# An antibody Fv against a RelE/ParE family toxin

The target is a type II toxin-antitoxin system RelE/ParE family toxin from Mobiluncus.

Target sequence: MFIAPLAERQIDAIYAYLASALLVPETAIEIVDAIEEGILSLEVMPNQGALRKTGAYAGQYRQMFAGRFVIMYWVDDAARTVMVVAVKHTLQDF

Starting Fv, numbered sequentially along each chain: VH: EVQLVESGGGLVQPGGSLRLSCAASGFTISSYEIHWVRQAPGKGLEWVASILSAMGLTYYADSVKGRFTISADTSKNTAYLQMNSLRAEDTAVYYCARLGGLRPGDYDERMYWGQGTLVTVSS VL: DIQMTQSPSSLSASVGDRVTITCRASQSINNYLAWYQQKPGKAPKLLIYSASSLQSGVPSRFSGSRSGTDFTLTISSLQPEDFATYYCQQYLITPLTFGQGTKVEIK

The predicted pose of the binder on its target:
């Protein structure tokens, strides 16, 4: 399992916004925990997400939901690992 | 060696259009965030637009939304900024920059900048 | 949007002085802060990334620190080549935002 720098920044941004801008740190923890649980589920069920049809890597990228957030990833069959590339709110463009 | 080279700047009248290019070498643009940042003469730095071409995602500053379009041609390893309906306040040096990395081998928090191209919007 | 408030806007100092420049983020940005040096007619040059990590080739007199949402760039002993404008920048989320800059003049 590898998490790209963009995805790490996006998870940190979600936490920081909820905890420090909206002042709901307990909710921030619950949401980040749900995202992390979704990411960990990909080690067991890597193909659960739907194939994405747009972008330079169309047909390779998958997406899955963790609550109101989308986890974007691809499966590296040669390395036998999952590459998480982005995490975004379903109502936001990243 | 990571390198970004901007081109296409020049003098244009208000309401005109101009297309900027950012030719990348030493890395593949689809593996990174590509940003345009501008600096008006004697002023600070202002982020303009970003593209994550691997995912087909684009982002724009409110000041340029609807007028500017960022795009990429991965076969030429080049990003573009199409600037329409130009205004005097768009006069600036435009920098292309690389940030982040979408794959484990590309992991880098450091922003790499080109040398910039000047756009002057005046009558 | 995350606002970056940088101070001072300018300063004058002598060679050998300790110089500090501060930057405050309007919300938490964790360590996603960079410092740049810019000389006239040149692109910004990266000095510090991740709040405190020194970029390769940057002299060790430059350092960065963080306390909450307050960030500091320090030049421990100012040199003549340090005449420039300095910017902080957050890179947590778009829009990427910059401080307004600090012009450092050598007496």
């Amino acid at each position: 399992m590898f998490i790209a720098p963009l995805a790490e920044r996006q998870i940190d941004a979600i936490y920081a916004y909820l905890a420090s801008a909206l002042l709901v740190p307990e909710t921030a923890i619950e949401i980040v925990d749900a995202i992390e649980e979704g990411i960990l589920s990909l080690e067991v069920m890597p193909n659960q997400g739907a194939l994405r049809k747009t972008g330079a890597y169309a047909g390779q990228y998958r997406q899955m939901f963790a609550g109101r957030f989308v986890i974007m990833y691809w499966v590296d069959d040669a390395a036998r690992t999952v590459m998480v590339v982005a995490v975004k709110h379903t109502l936001q463009d990243f | 060696e990571v390198q970004l080279v901007e081109s296409g700047g020049g003098l244009v009248q208000p309401g005109g259009s101009l297309r900027l290019s950012c030719a990348a070498s030493g890395f593949t643009i689809s593996s990174y965030e590509i940003h345009w940042v501008r600096q008006a003469p004697g002023k600070g730095l202002e982020w303009v637009a970003s593209i994550l071409s691997a995912m087909g995602l684009t982002y724009y500053a409110d000041s340029v939304k609807g007028r500017f379009t960022i795009s990429a041609d991965t076969s030429k390893n080049t990003a573009y900024l199409q600037m329409n309906s130009l205004r005097a306040e768009d006069t600036a040096v435009y920098y292309c920059a690389r940030l982040g990395g979408l794959r484990p081998g590309d992991y880098d928090e450091r922003m790499y900048w080109g040398q910039g191209t000047l756009v002057t919007v005046s009558s | 949007d995350i606002q970056m408030t940088q101070s001072p806007s300018s300063l004058s100092a002598s060679v050998g002085d300790r110089v500090t420049i501060t930057c405050r983020a309007s919300q938490s940005i964790n360590n996603y802060l960079a410092w740049y040096q810019q000389k006239p007619g040149k692109a910004p040059k990266l000095l510090i990334y991740s709040a405190s990590s020194l970029q390769s080739g940057v002299p060790s007199r430059f350092s960065g620190s963080r306390s909450g949402t307050d960030f500091t760039l320090t030049i421990s002993s100012l040199q003549p080549e340090d005449f420039a404008t300095y910017y902080c920048q957050q890179y947590l989320i778009t829009p990427l935002t910059f401080g307004q800059g600090t012009k450092v003049e050598i007496k």

All structures and binding outcomes are computed predictions, untested by experiment.

## The CDR-H3 loop

The first candidate, H:P104I, is predicted to bind far more loosely than the starting design, which serves as the initial baseline (H: and L: mark the binder's heavy and light chains; target residues have no prefix). H:P104 rests against F2 and M83, whereas the isoleucine variant cannot be placed reliably on the target. Both residues are nonpolar, so the proline ring probably also helps shape the loop.

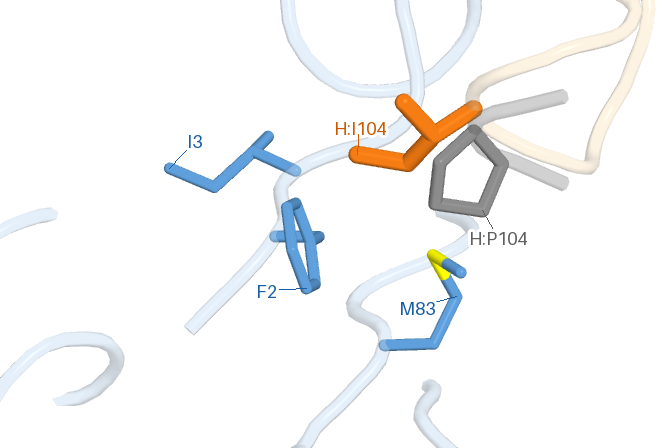
H:P104I beside F2, I3 and M83, with the old side chain gray, the new one orange and target residues blue. These views use one predicted model apiece and draw its polar contacts as dashes; the description keeps to bonds found in a majority of the models.

With H:R103L, the modelled binder appears to hold the target less tightly. The arginine lies against W74, an aromatic partner suited to its long chain and flat, charged tip. Leucine is shorter and uncharged, and yields no dependable binding geometry.

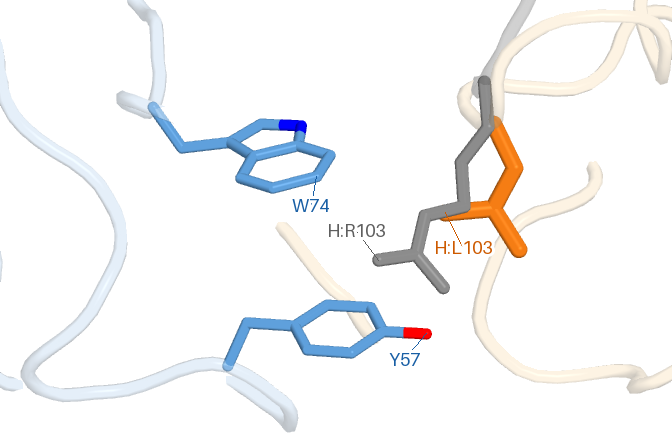
H:R103L near Y57 and W74, with the variant superimposed on the baseline pose.

The predicted interface for H:R103H is likely worse than that of the baseline. The placement is again uncertain, which suggests that a short, mostly neutral ring cannot stand in for arginine against W74.

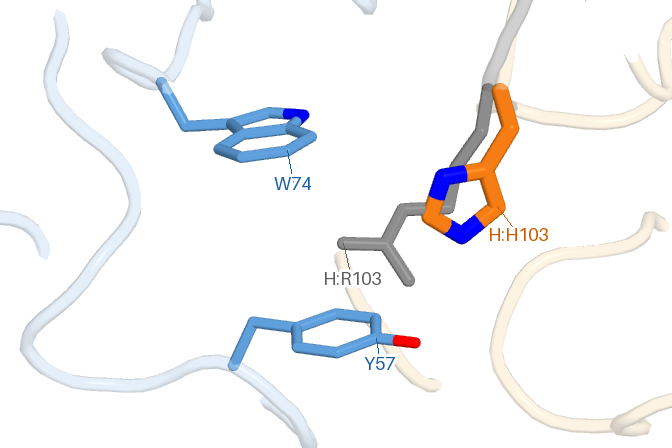
H:R103H near Y57 and W74, with the variant overlaid on the baseline pose.

## CDR-H2 and the third loops of both chains

Predicted affinity for the H:Y59N variant rises sharply, and it becomes the baseline. Like the tyrosine, this CDR-H2 asparagine contacts D93 and F94 and hydrogen-bonds to the F94 backbone. The difference lies nearby: H:E33, H:S50 and H:L52 all gain contact with F94, while H:L52 and H:L102 leave L6 and H:M55 leaves A86. The smaller side chain may let the target's terminal phenylalanine settle more closely into the heavy chain.

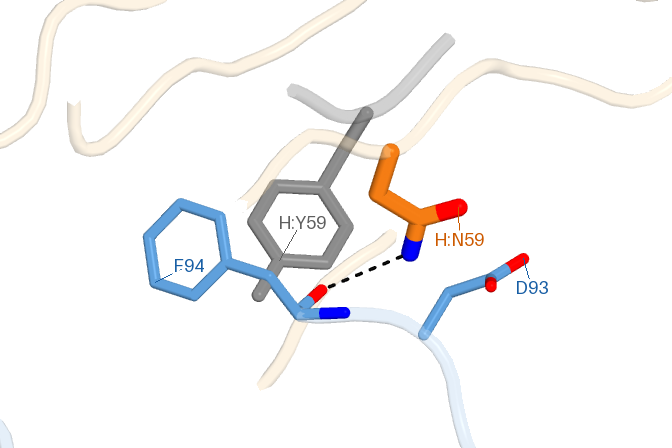
H:Y59N beside D93 and F94.

The binder bearing H:R103G is predicted to underperform the baseline by a wide margin. Glycine gives up the W74 contact and only grazes F2, and a backbone hydrogen bond from L:S28 to S20 also disappears. Together with leucine and histidine, this points to a need for arginine's reach, its charge, or both.

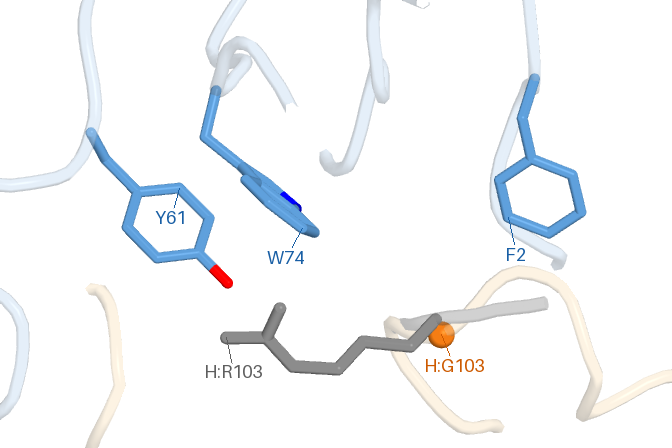
H:R103G with F2, Y61 and W74.

H:A54V is computed to be a much looser binder than the baseline. In CDR-H2, the alanine sits against Y57, and their backbones share a hydrogen bond. Valine touches Y57 and Y61 but loses that bond, and H:E33, H:S50 and H:L52 separate from F94. Its branched side chain is probably too bulky for such a close approach.

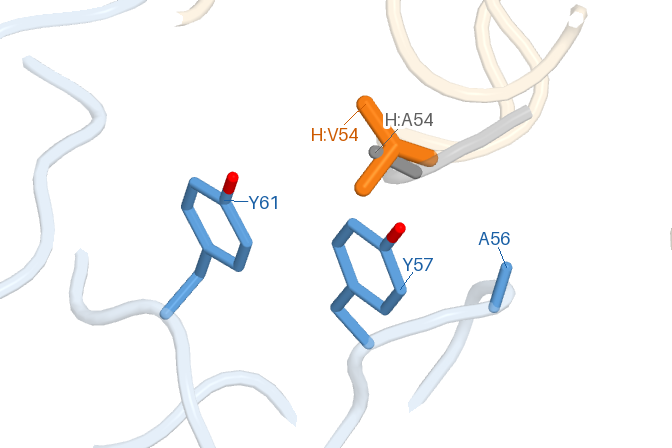
H:A54V beside A56, Y57 and Y61.

With L:Y91R, the binder is expected to grip the target less tightly. This CDR-L3 position keeps its backbone hydrogen bond to R9 but now places a positive charge beside that arginine, and H:L99 loses its own contact with R9. Repulsion between like charges is the plausible cause.

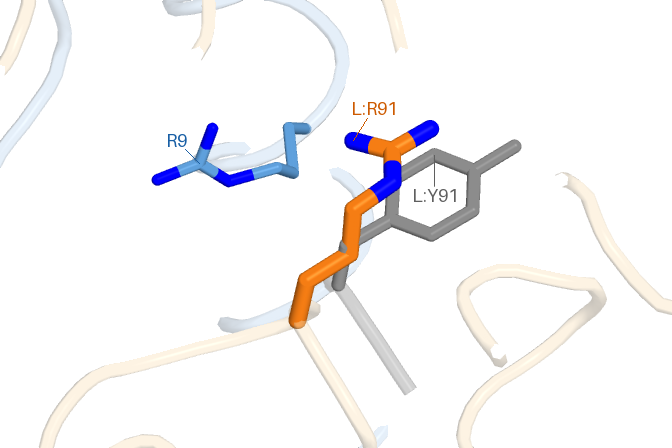
L:Y91R next to R9.

The modelled interface for H:S53K is likely far worse than the baseline's. The serine's backbone hydrogen-bonds to that of A56, whereas lysine merely brushes G55 and A56. H:S30 also parts from Y57, and H:E33 and H:S50 from F94, suggesting that a long, charged residue unseats CDR-H2 and its neighbours.

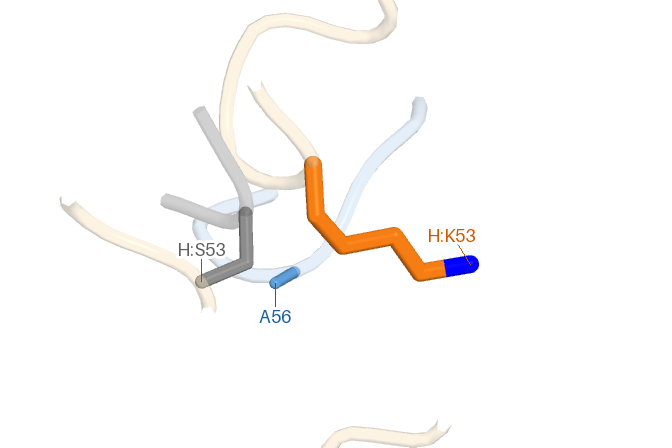
H:S53K next to A56.

Predicted affinity for the L:L92D variant falls steeply. The CDR-L3 leucine lies across R9, D12 and A13 on a target helix; with aspartate, the binder adopts a different pose in which this position meets F65. A carboxylate might seem a good partner for R9, but it removes nonpolar surface and may be repelled by D12.

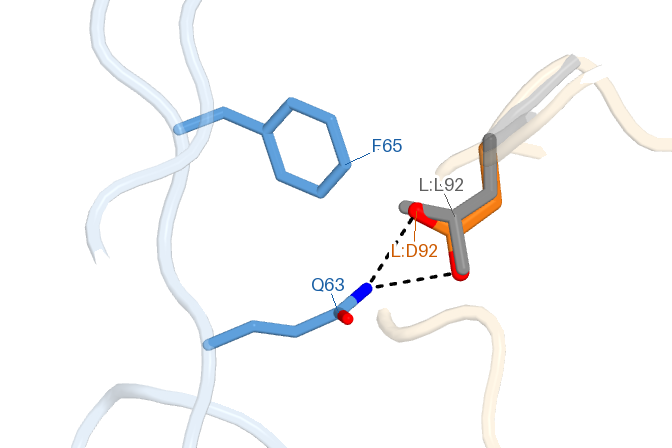
L:L92D near Q63 and F65, with the baseline binder superimposed on the new pose.

The binder bearing H:G101S performs like the baseline in the predictions, and the replacement is not kept. The CDR-H3 glycine skims A4 and P5, and serine adds only a faint contact with F2. Elsewhere, the backbone bonds from H:S53 to A56 and H:A54 to Y57 are lost, as is the H:Y107 contact with P5. The contacts do not explain why these losses are tolerated.

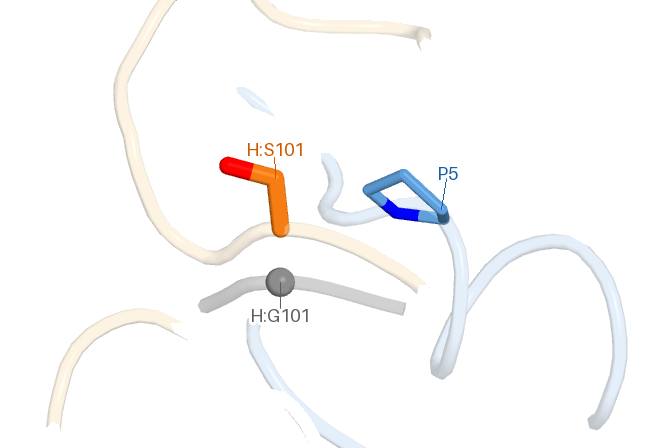
H:G101S next to P5.

## CDR-L1 and the target helix

L:N30P is predicted to bind more tightly than the baseline and is carried forward alongside H:Y59N. The asparagine scarcely reaches D12, and proline makes no persistent target contact. However, H:E33 gains contact with L6, and H:Y107 meets I3 and hydrogen-bonds to the A4 backbone, while the bond from L:S28 to S20 is lost. The benefit seems indirect, perhaps arising from a stiffer CDR-L1 that adjusts how the Fv sits.

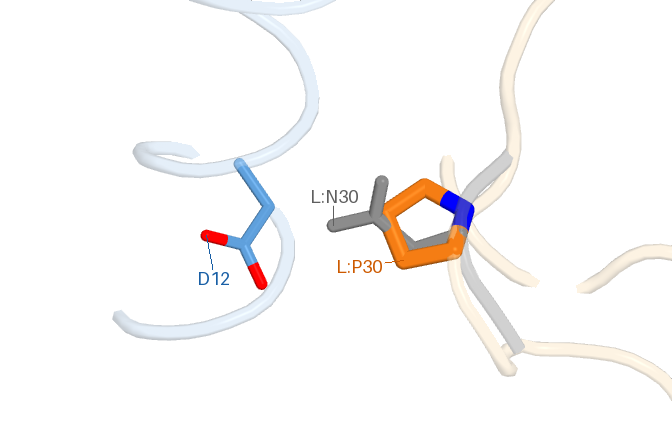
L:N30P near D12.

With L:Y32P, the modelled binder appears to bind far less tightly. The tyrosine lies against R9 and D12 and hydrogen-bonds to D12. Proline keeps none of these contacts, and the binder shifts to another pose. Here proline displaces a side chain that probably anchors the light chain to the helix.

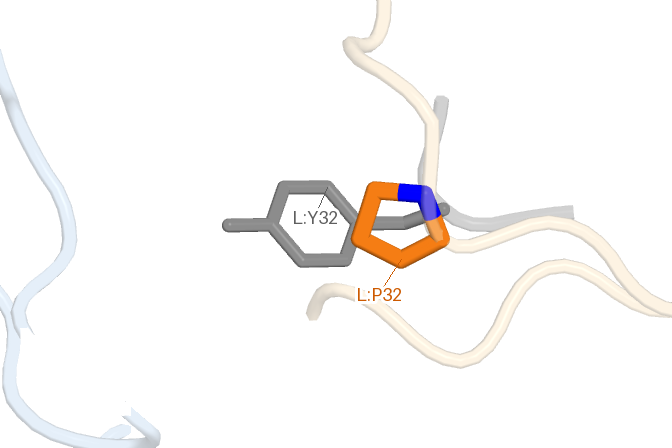
L:Y32P with the baseline binder overlaid on the new pose and no target residue close enough to draw.

## The heavy-chain loops and the target loops

The computed interface for H:G56D is likely better than that of the baseline, which now takes on this replacement. The CDR-H2 glycine only grazes G55, whereas aspartate rests against T54, plausibly a suitable polar neighbour. The H:M55 backbone gains a hydrogen bond to Y61, and H:L102 reaches Y57. These gains apparently outweigh the loss of the bond from H:Y107 to A4 and of the L:Y91 contacts with R9. No new salt bridge appears, so fit may matter more than charge.

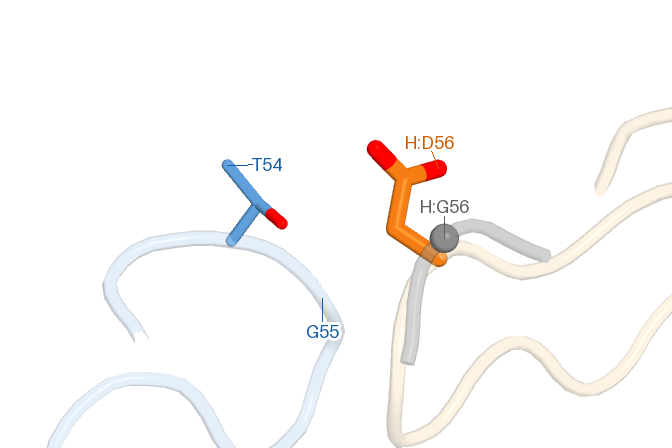
H:G56D beside T54 and G55.

Predicted affinity for the H:S53P variant stays about the same, and serine is retained. Proline loses the backbone bond to A56 and H:L102 leaves Y57, but H:S30 gains packing and a hydrogen bond with Y57. This compensation, absent with lysine, may explain why the two replacements fare differently.

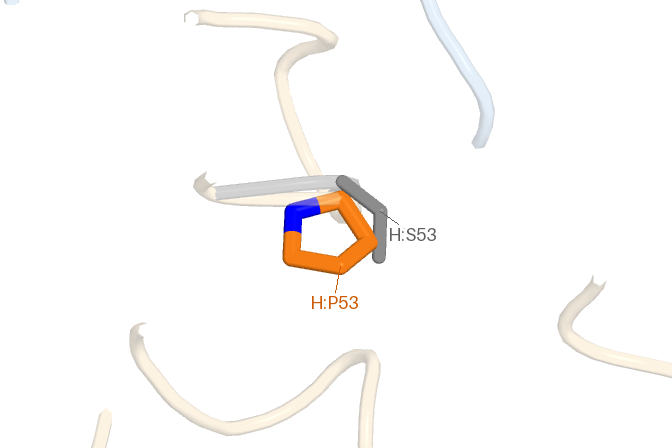
H:S53P, with no target residue near enough to draw.

The binder bearing H:S30I is expected to perform like the baseline, which remains unchanged. In CDR-H1, isoleucine turns the serine's marginal contacts with A56 and Y57 into closer packing, and H:D56 gains contact with G55. Extra nonpolar surface here seems to bring little net benefit.

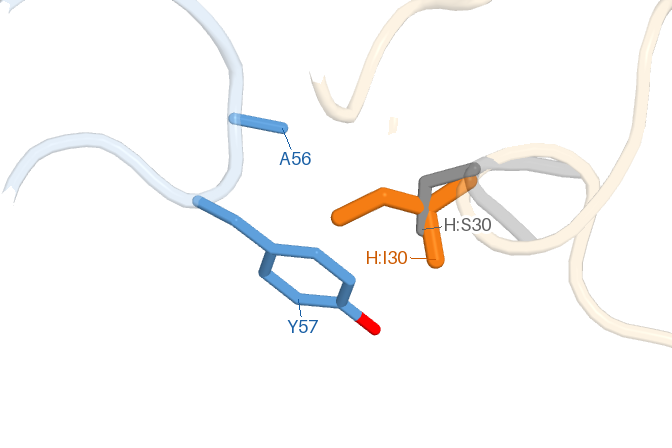
H:S30I beside A56 and Y57.

H:Y107S is predicted to be far looser in binding than the baseline. The CDR-H3 tyrosine spans I3, A4 and P5, while serine has no lasting target contact. L:Y91 recovers its backbone bond to R9, but H:S50 leaves F94, and H:S53 and H:A54 lose their backbone bonds to A56. The broad ring probably steadies the heavy chain well beyond its own patch.

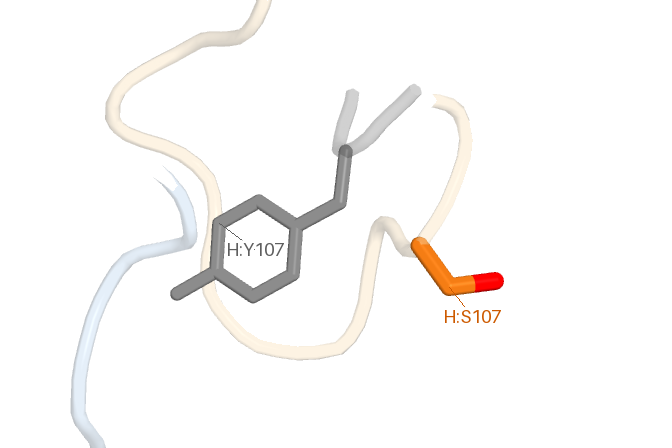
H:Y107S with the baseline binder superimposed on the new pose and no target residue close enough to draw.

With H:S50T, the modelled binder appears to bind about as tightly, and the replacement is not adopted. Either small hydroxyl-bearing residue contacts F94 from CDR-H2. The bond from H:A54 to A56 disappears, along with the contacts of H:D56 with T54 and H:L102 with Y57, so the contacts alone leave the neutral outcome unexplained.

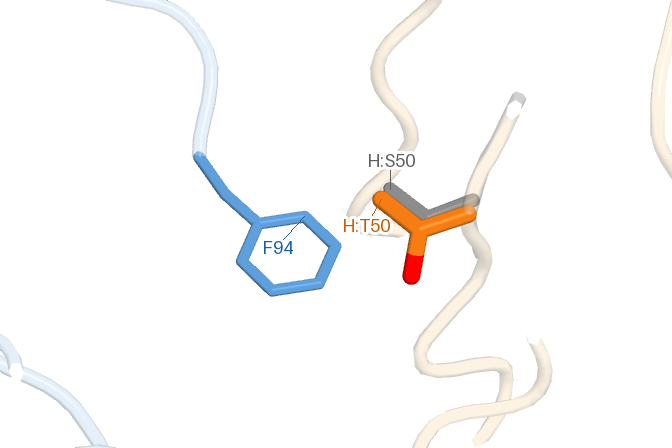
H:S50T next to F94.

## The interface as a whole

The best design is H:G56D/H:Y59N/L:N30P. Its interface is confidently modelled and is predicted to be far better than that of the starting design.

Final sequence: VH: EVQLVESGGGLVQPGGSLRLSCAASGFTISSYEIHWVRQAPGKGLEWVASILSAMDLTNYADSVKGRFTISADTSKNTAYLQMNSLRAEDTAVYYCARLGGLRPGDYDERMYWGQGTLVTVSS VL: DIQMTQSPSSLSASVGDRVTITCRASQSIPNYLAWYQQKPGKAPKLLIYSASSLQSGVPSRFSGSRSGTDFTLTISSLQPEDFATYYCQQYLITPLTFGQGTKVEIK

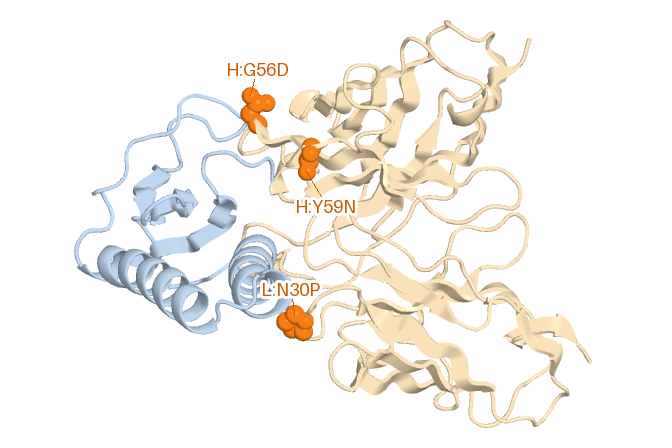
The final complex, with the target pale blue, the binder pale orange and the side chains of H:G56D/H:Y59N/L:N30P as orange spheres.

In CDR-H3, the predictions favor a long, cationic H:R103 against W74, a rigid H:P104 against F2 and M83, and an aromatic H:Y107 across I3 to P5. On the target helix, they favor the ring and hydroxyl of L:Y32 and the nonpolar L:L92. The salt bridge from H:E33 to R9 and the packing of H:M55 against Y61, M72 and V85 also feature in the final interface, although no candidate varies those positions.

In CDR-H2, the predictions favor compact side chains: H:A54 where the backbones meet, H:D56 against T54, and H:N59 beside D93, apparently leaving room for F94 against H:S50, H:L52 and H:L57. Proline is favored at L:30, where it makes no steady contact, while the replacements tried at H:30, H:50 and H:101 make little difference.

The predictions argue against added bulk at H:54, lysine at H:53, a positive charge at L:91 beside R9, an acid at L:92 beside D12, and trimming the large side chains at H:103, H:107 and L:32.